# Mutations in a minibinder against a Bacillota BON domain-containing protein

Target, a BON domain-containing protein from Bacillota: MAKAKNEEVKKEKLKNKVEKALAQDKELSKSYDINVDVIDGDVHLSGIVDTLADKNRAERLVRSVPEVQYLDNDLTISTDGAITDKGVEFEVSEELQADPRVNTKHIGAKSSRGKVFLVGHSDDPEEIKAAQEAASRARGVKEVISQVKPVKQDPESYLFHSQVRNDQEETDAHE

Starting binder: MEDSFERFQKLSIAYKQKMRQADSISTMLNLVKKLRKELKELFEEVGATDEFKKYARGSVDWTEKRYKRRFEKRERKEEKQ

Here is the predicted structure of the unmutated complex.
């Protein structure tokens, strides 16, 4: 009796803390109704969001609550508006261009059915992280996989190719 | 050439920034209207392919839907206050 009542109070406290953390983010709270459930200390998120970026944002906010041990993020990314792989790559390119932390001369993207592969070279982990974040904001993106490689050794770094894979030099040159 | 993609990107980025900062649904819808008008002019100027037009229009339609929902949810919160 008393033990079960104390566990129920702990459950409500954790749920309230998670809901408060999500509510403090104006972009999420303006746009979505995110459901929070707590089962045996495990936090479960459900609902529909527009982009992978918003799903990741919700997860980051919930994980910032110290009492959260396990998180099951079941937020579904909306499929509104059919889009082709070319369309996804176009939307990702726009997001990369809009982000001043990303140099699109050496980081680009390819898409296969909502799975986006970041390609190119960078030694800057903050640029790679920014590119992943930017791609996740694009319409049609369900997953981002980084295939960005380190820039070659120091003597070669200042010889960084003026042509990154996303300028499509190899493809256009054959025509 | 790839000028049409670059020109669209510049327009889209500029208008998305303005839409993000809009204070009312009326202002946001006027921005969408202006963007659609500028896109029509761009399509004629560059001889846009049907494929490019489809991508550009789809991007604008999706953006409008997202920002429209944002104002509708904000309005509900203000009525409860």
């Amino acid at each position: 009796m008393a033990k079960a009542k104390n566990e129920e109070v702990k459950k409500e406290k954790l749920k309230n803390k998670v809901e408060k953390a999500l509510a403090q983010d104006k972009e999420l709270s303006k746009s979505y109704d995110i459901n929070v459930d707590v089962i045996d200390g495990d936090v479960h998120l459900s609902g529909i969001v527009d982009t992978l970026a918003d799903k990741n944002r919700a997860e980051r906010l919930v994980r910032s609550v110290p009492e959260v041990q396990y998180l099951d993020n079941d937020l579904t990314i909306s499929t509104d508006g059919a889009i082709t792989d070319k369309g996804v790559e176009f939307e990702v390119s726009e997001e990369l261009q809009a982000d001043p932390r990303v140099n699109t001369k050496h980081i680009g993207a390819k898409s296969s059915r909502g799975k986006v592969f970041l390609v190119g070279h960078s030694d800057d982990p903050e640029e790679i992280k920014a590119a992943q974040e930017a791609a996740s904001r694009a319409r049609g993106v369900k997953e981002v996989i980084s295939q960005v490689k380190p820039v070659k050794q120091d003597p070669e770094s200042y010889l960084f190719h003026s042509q990154v894979r996303n300028d499509q030099e190899e493809t256009d040159a054959h025509e | 050439m790839e000028d049409s993609f670059e020109r669209f990107q510049k327009l889209s980025i500029a208008y998305k920034q303005k839409m993000r900062q809009a204070d009312s649904i009326s202002t946001m819808l006027n921005l969408v209207k202006k963007l659609r008008k500028e896109l029509k002019e761009l399509f004629e100027e560059v001889g846009a392919t049907d494929e490019f037009k489809k991508y550009a229009r789809g991007s604008v339609d999706w953006t409008e839907k997202r920002y429209k929902r944002r104002f509708e949810k904000r309005e509900r919160k203000e009525e409860k206050q």

All structures and outcomes described here are computed predictions for the interface, not measurements.

## Trial 1: asparagine in place of Lys77

Lys77, in the binder's third helix, hydrogen-bonds to target Ser29, including its backbone. With asparagine here, the design ranks higher than the starting binder and becomes the incumbent. Asn77 only grazes Ser29, and binder Phe8 loses contact with target Phe90, so the contacts do not explain the gain.

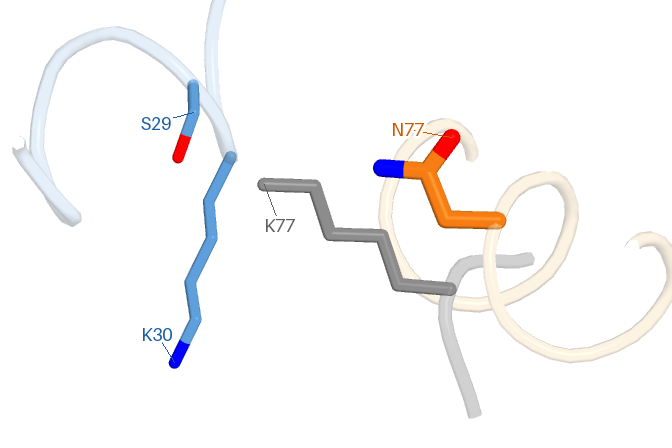
Asparagine in place of Lys77 near target Ser29 and Lys30, with the old side chain gray, the new one orange and target residues blue. In every panel, a dashed line is a polar contact in that particular model; the text goes by what most predictions agree on, which may be fewer bonds.

## Trial 2: arginine in place of Lys73

Binder Lys73, a turn earlier, forms a salt bridge with target Asp33, hydrogen-bonds to the Ser29 backbone and lies along Lys30, Ser31 and Tyr32. The mutation is predicted to impair binding and is dropped. Arginine keeps only the packing against Ser31 and Tyr32, and the binder shifts, losing contacts with target Gly87 and Arg139. The charge is unchanged, so the broader guanidinium group probably fits this site less well.

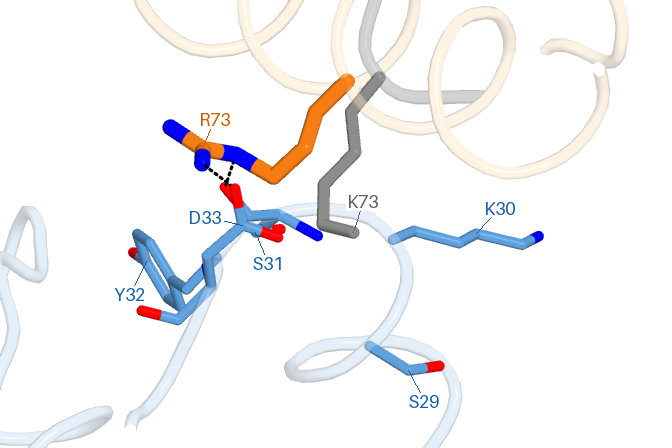
Arginine in place of Lys73, with target Ser29 through Asp33.

## Trial 3: lysine in place of Phe8, tyrosine in place of Arg69

Phe8, in the binder's first helix, just brushes target Glu94, while Arg69, in the third, pairs with target Asp50 and Asp80. The double mutant ranks lower, and the incumbent stays. Lys8 gains a salt bridge to Glu94, and Tyr69 rests against target Ser31 and hydrogen-bonds to Asp33. Giving up arginine's charge pairing may outweigh these gains, but the two mutations cannot be judged separately.

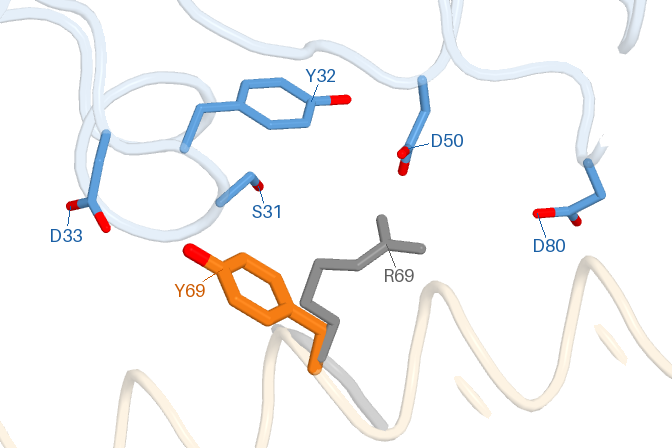
Tyrosine in place of Arg69, with target Ser31, Asp33, Asp50 and Asp80.

## Trial 4: histidine in place of Arg66

Arg66, in the binder's third helix, lies against target Asp50 and forms salt bridges with it and Asp54. The modelled interaction gets stronger, and histidine is carried forward. His66 still touches Asp50, now through a hydrogen bond. Elsewhere, binder Lys16 gains target Glu95, binder Tyr55 hydrogen-bonds to Glu91, and target Ser31 trades contact with binder Arg70 for Arg69. The compact ring may let the helices settle better while keeping a polar link to Asp50.

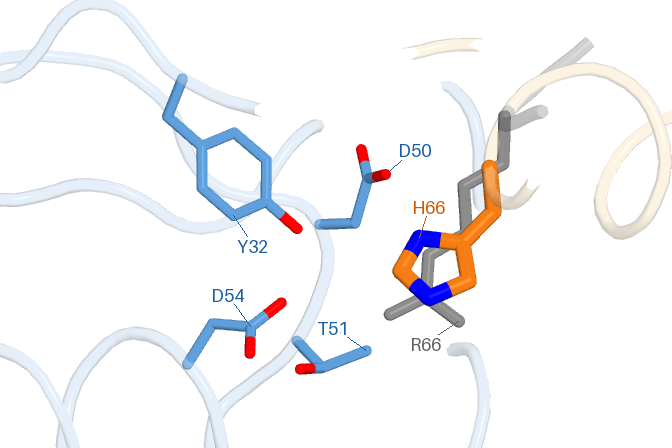
Histidine in place of Arg66, with target Asp50, Thr51 and Asp54.

## Trial 5: phenylalanine in place of Lys65

The neighboring binder residue, Lys65, forms a salt bridge with Asp80 in a target loop. This variant ranks far below the incumbent and is discarded. The prediction no longer places the binder reliably, plausibly because a nonpolar ring offers the carboxylate neither a charge nor a hydrogen-bond donor.

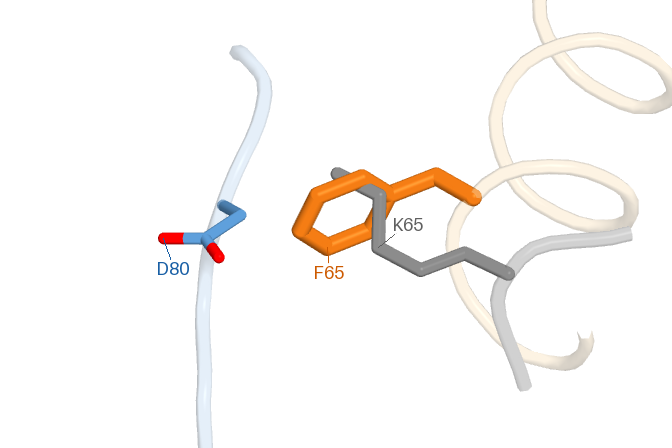
Phenylalanine in place of Lys65, with target Asp80.

## Trial 6: arginine in place of Ser12, tyrosine in place of Trp62

In the binder's first helix, Ser12 hydrogen-bonds to target Glu94; in the third, Trp62 lies against target Asp50, Thr51 and Arg139. Together the mutations are predicted to impair binding severely, and neither is kept. No dependable complex emerges. Crowding by arginine or the smaller surface of tyrosine could be responsible, and this trial cannot tell which.

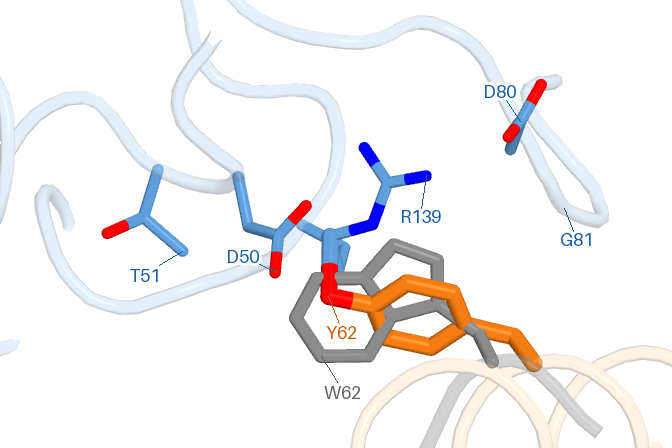
Tyrosine in place of Trp62, with target Asp50, Thr51 and Arg139.

## Trial 7: alanine in place of Ser12

This mutation removes only the hydroxyl through which binder Ser12 bonds to target Glu94. The modelled interaction gets much weaker, so serine stays. The binder's placement becomes uncertain. Since alanine adds no bulk and suits a helix well, the missing hydrogen bond is the likeliest cause.

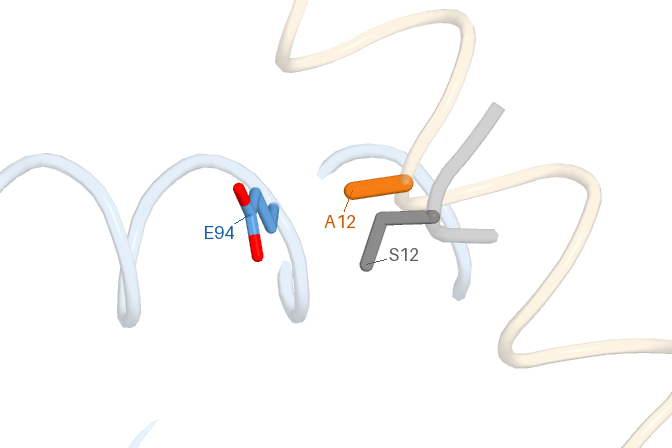
Alanine in place of Ser12, with target Glu94.

## Trial 8: histidine in place of Lys16

A turn further along the binder's first helix, Lys16 forms salt bridges with target Glu91, Glu94 and Glu95. Histidine ranks far lower and is rejected. No trustworthy binding mode is found. Shorter and mostly uncharged at neutral pH, histidine probably cannot serve this cluster of carboxylates as a flexible lysine does.

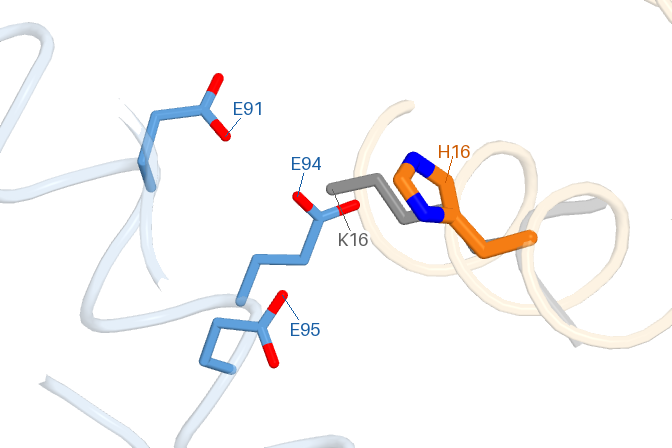
Histidine in place of Lys16, overlaid on the incumbent's pose, with target Glu91, Glu94 and Glu95.

## Trial 9: glutamine in place of Glu2, glutamate in place of Lys73

Binder Glu2 has no consistent target contact. Binder Lys73 pairs with target Asp33, touches Lys30 and Ser31, and hydrogen-bonds to the backbones of Ser29 and Tyr32. Predicted binding suffers greatly, and the incumbent stands. The variant has no well-defined position on the target. Placing a negative charge near Asp33 is the natural suspect, although that mutation is not tested alone.

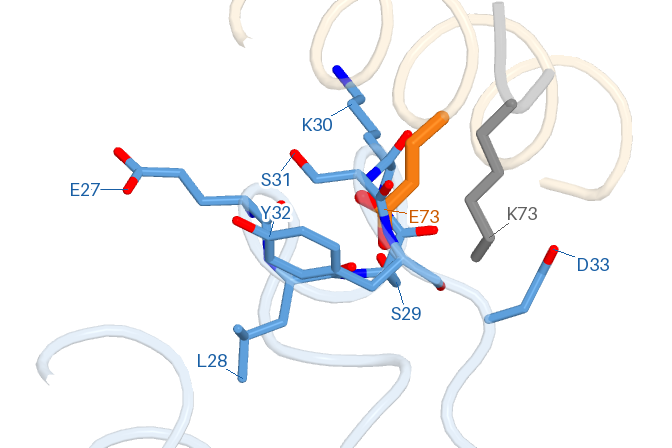
Glutamate in place of Lys73, overlaid on the incumbent's pose, with target Ser29 through Asp33.

## Trial 10: aspartate in place of Trp62

Binder Trp62 spreads its indole ring across target Asp50, Thr51 and Arg139. With aspartate, the design ranks far lower and is set aside. The model cannot settle on a complex. Although aspartate could in principle pair with Arg139, it gives up most of the packing surface and may be repelled by Asp50.

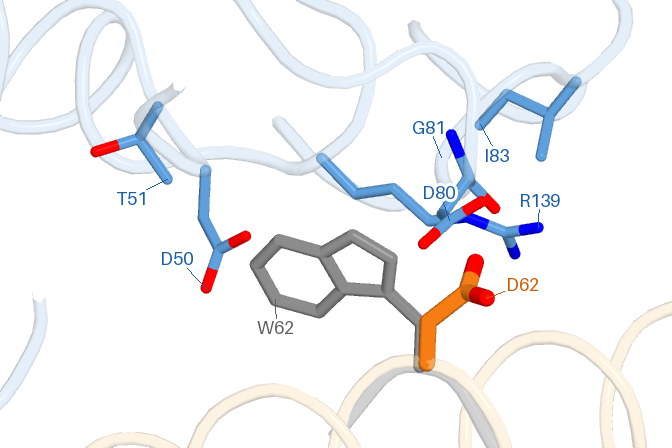
Aspartate in place of Trp62, overlaid on the incumbent's pose, with target Asp50, Thr51 and Arg139.

## Trial 11: histidine in place of Gln9

Gln9, in the binder's first helix, hydrogen-bonds to target Ser93 and leans against Glu94. The mutation is predicted to impair binding sharply and is not retained. The docking becomes unreliable, leaving no new contacts to interpret. A rigid, polar ring may fit poorly against this part of the target helix.

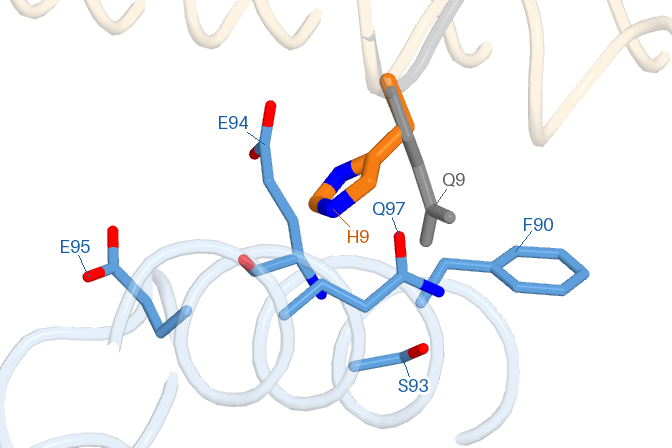
Histidine in place of Gln9, overlaid on the incumbent's pose, with target Phe90, Ser93, Glu94 and Gln97.

## Trial 12: histidine in place of Phe5, glutamate in place of Arg70

Phe5, early in the binder's first helix, rests against target Phe90, and Arg70, in the third, touches target Lys30. The modelled interaction weakens greatly, and both mutations are dropped. No credible arrangement remains. Histidine may be a poorer partner for Phe90, or glutamate may suit the generally acidic surface badly despite Lys30; the effects are not separable.

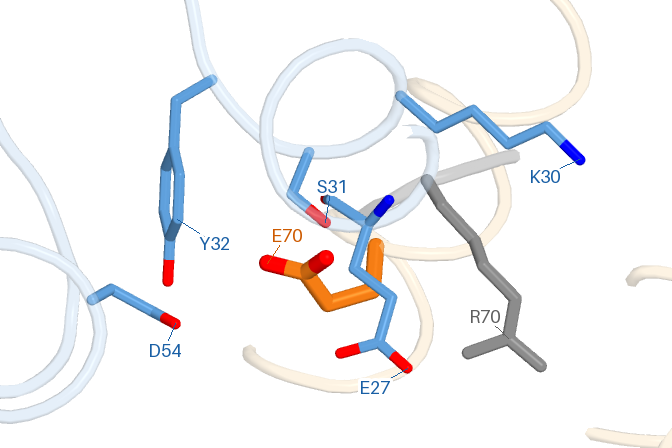
Glutamate in place of Arg70, overlaid on the incumbent's pose, with target Glu27, Lys30 and Asp54.

## Trial 13: tyrosine in place of Trp62

Here tyrosine alone replaces the binder tryptophan that meets target Asp50, Thr51 and Arg139. It ranks far below the incumbent, which is retained. The binder again lacks a secure placement, so this mutation would suffice to account for trial 6. Taken with the aspartate result, it suggests that the site needs the size and shape of indole, beyond mere aromaticity.

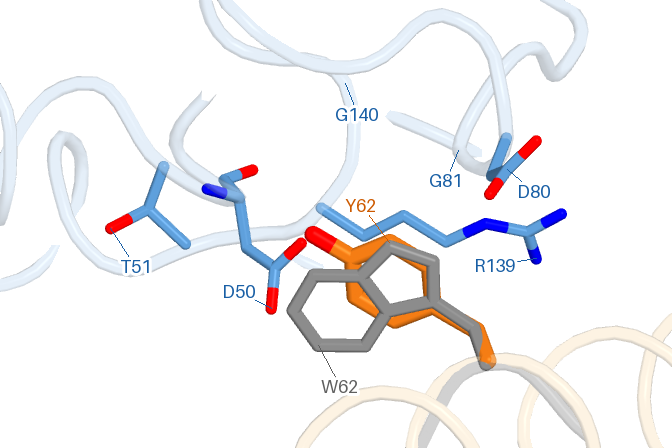
Tyrosine in place of Trp62, overlaid on the incumbent's pose, with target Asp50, Thr51 and Arg139.

## Trial 14: methionine in place of His66

Binder His66 both touches target Asp50 and hydrogen-bonds to it. Methionine is predicted to impair binding heavily, so histidine remains. The resulting complex is too uncertain to read. Arginine and histidine can each donate a hydrogen bond to Asp50, whereas methionine cannot, which may explain the difference.

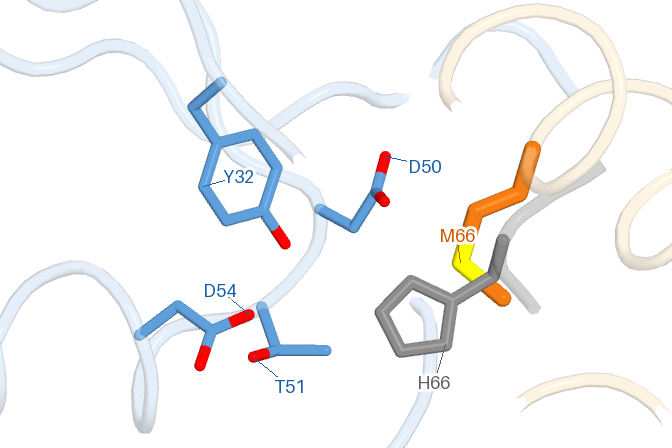
Methionine in place of His66, with target Asp50, Thr51 and Asp54.

## Trial 15: leucine in place of Gln9, histidine in place of Ser59

Binder Gln9 hydrogen-bonds to target Ser93 and touches Glu94, while Ser59, in the binder's third helix, hydrogen-bonds to target Glu91. The pair is predicted to improve binding and yields the new incumbent.

Leu9 nestles against target Phe90, Glu94 and Gln97, and His59 lies against Phe90 and Glu91 while hydrogen-bonding to Glu94. Binder Phe8 regains Phe90 and binder Lys16 adds packing against Glu94, although binder Trp62 loses Asp50 and binder Arg20 approaches the like charge of target Arg137. Fuller packing around Phe90 probably drives the gain, but neither mutation can be credited alone. The bond to Ser93 is evidently dispensable in this combination.

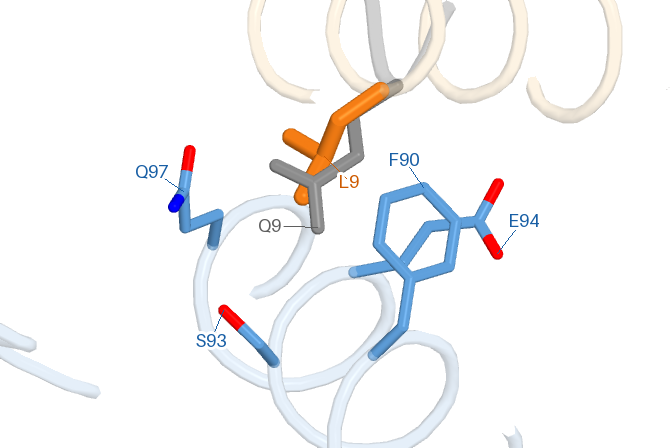
Leucine in place of Gln9, with target Phe90, Ser93, Glu94 and Gln97.

## Trial 16: lysine in place of Arg69

Binder Arg69 now lies against target Ser31, Tyr32 and Asp50 and forms a salt bridge with Asp50. The modelled interaction becomes much weaker, and arginine is kept. Lys69 pairs with target Asp80 instead, while binder Leu9 and Ile13 lose contact with target Gln97 and Ala98, respectively. Charge alone seems insufficient: arginine's flat guanidinium group probably supplies packing and charge pairing together.

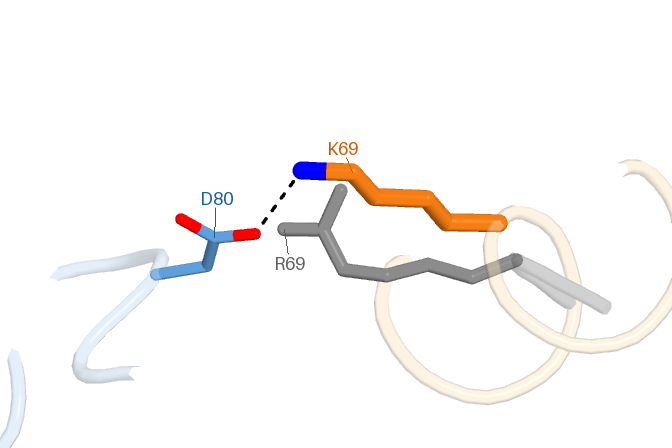
Lysine in place of Arg69, with the old binder overlaid on the new pose and target Asp80 drawn.

## Trial 17: lysine in place of Asn77

Binder Asn77 has no consistent target contact in the incumbent. Restoring the original lysine leaves the ranking essentially unchanged, and asparagine stays. Lys77 makes no lasting contact either, and binder Lys73 loses its packing against target Ser31. The benefit seen in trial 1 therefore appears to depend on the surrounding design.

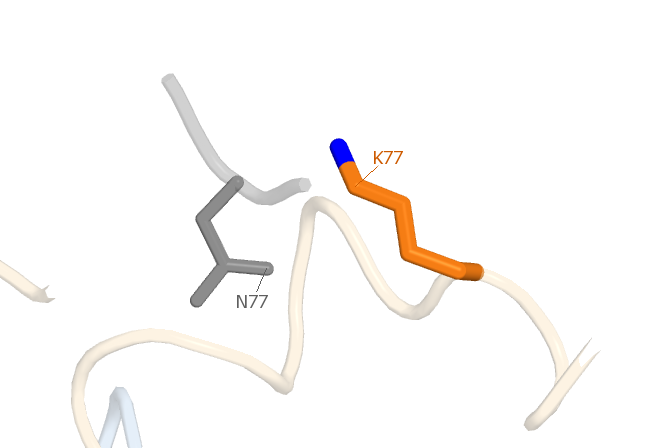
Lysine in place of Asn77, with the old binder overlaid on the new pose and no target residue close enough to draw.

## Trial 18: lysine in place of Ser12

Binder Ser12 still hydrogen-bonds to target Glu94. The lysine variant ranks far lower and is not adopted. Despite the prospect of a salt bridge, no reliable complex is predicted. Alongside the alanine and arginine variants, this suggests a tight site that needs a side chain both small and able to hydrogen-bond.

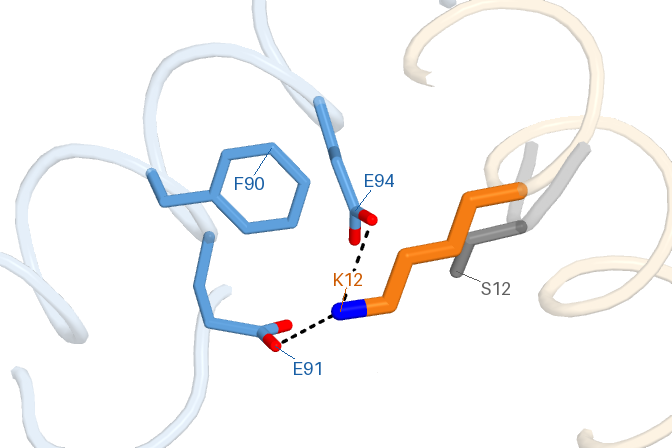
Lysine in place of Ser12, with target Phe90, Glu91 and Glu94.

## The final design and what the target asks of a binder

The best design is that of trial 15, carrying Leu9, His59, His66 and Asn77. It ranks far above the starting binder, and its interface is predicted with confidence.

Final binder: MEDSFERFLKLSIAYKQKMRQADSISTMLNLVKKLRKELKELFEEVGATDEFKKYARGHVDWTEKHYKRRFEKRERNEEKQ

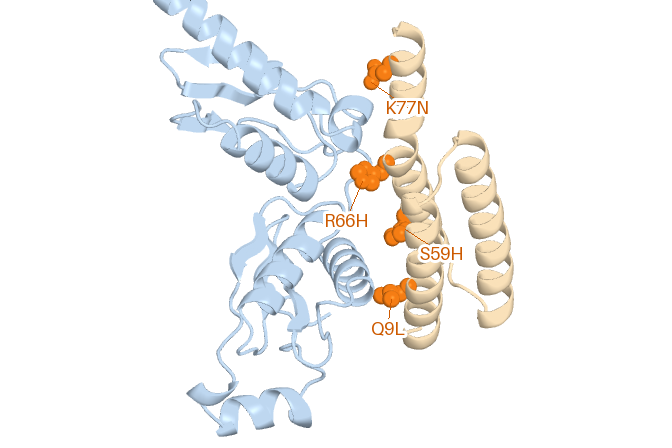
The final complex, with the target pale blue, the binder pale orange and the side chains that differ from the start as orange spheres.

Along the target helix bearing Phe90, the predictions favor nonpolar and aromatic packing combined with well-placed polar groups. Binder Phe5, Phe8, Leu9, Tyr55 and His59 surround Phe90, and Ile13 extends the packing to Ala98. The target's glutamates take hydrogen bonds from binder Ser12, Tyr55 and His59, and salt bridges from Lys16 and Arg20. Single mutations most clearly support a small hydroxyl at binder position 12 and a long, positive side chain at 16; Leu9 and His59 are supported only as a pair.

Across the target's loops, the predictions favor binder Trp62 against Thr51 and Arg139, Lys65 opposite Asp80, a compact hydrogen-bond donor at position 66 beside Asp50, Arg69 spanning Ser31, Tyr32 and Asp50, and Lys73 reaching Asp33. Binder position 77 matters little in the final design.

The models argue against removing polar partners from the target's carboxylates at binder positions 12, 65 and 66, lengthening Ser12, shrinking Trp62, or putting histidine at 9 or 16. Even exchanging lysine and arginine is unfavorable at 69 and 73, where shape appears to matter as well as charge.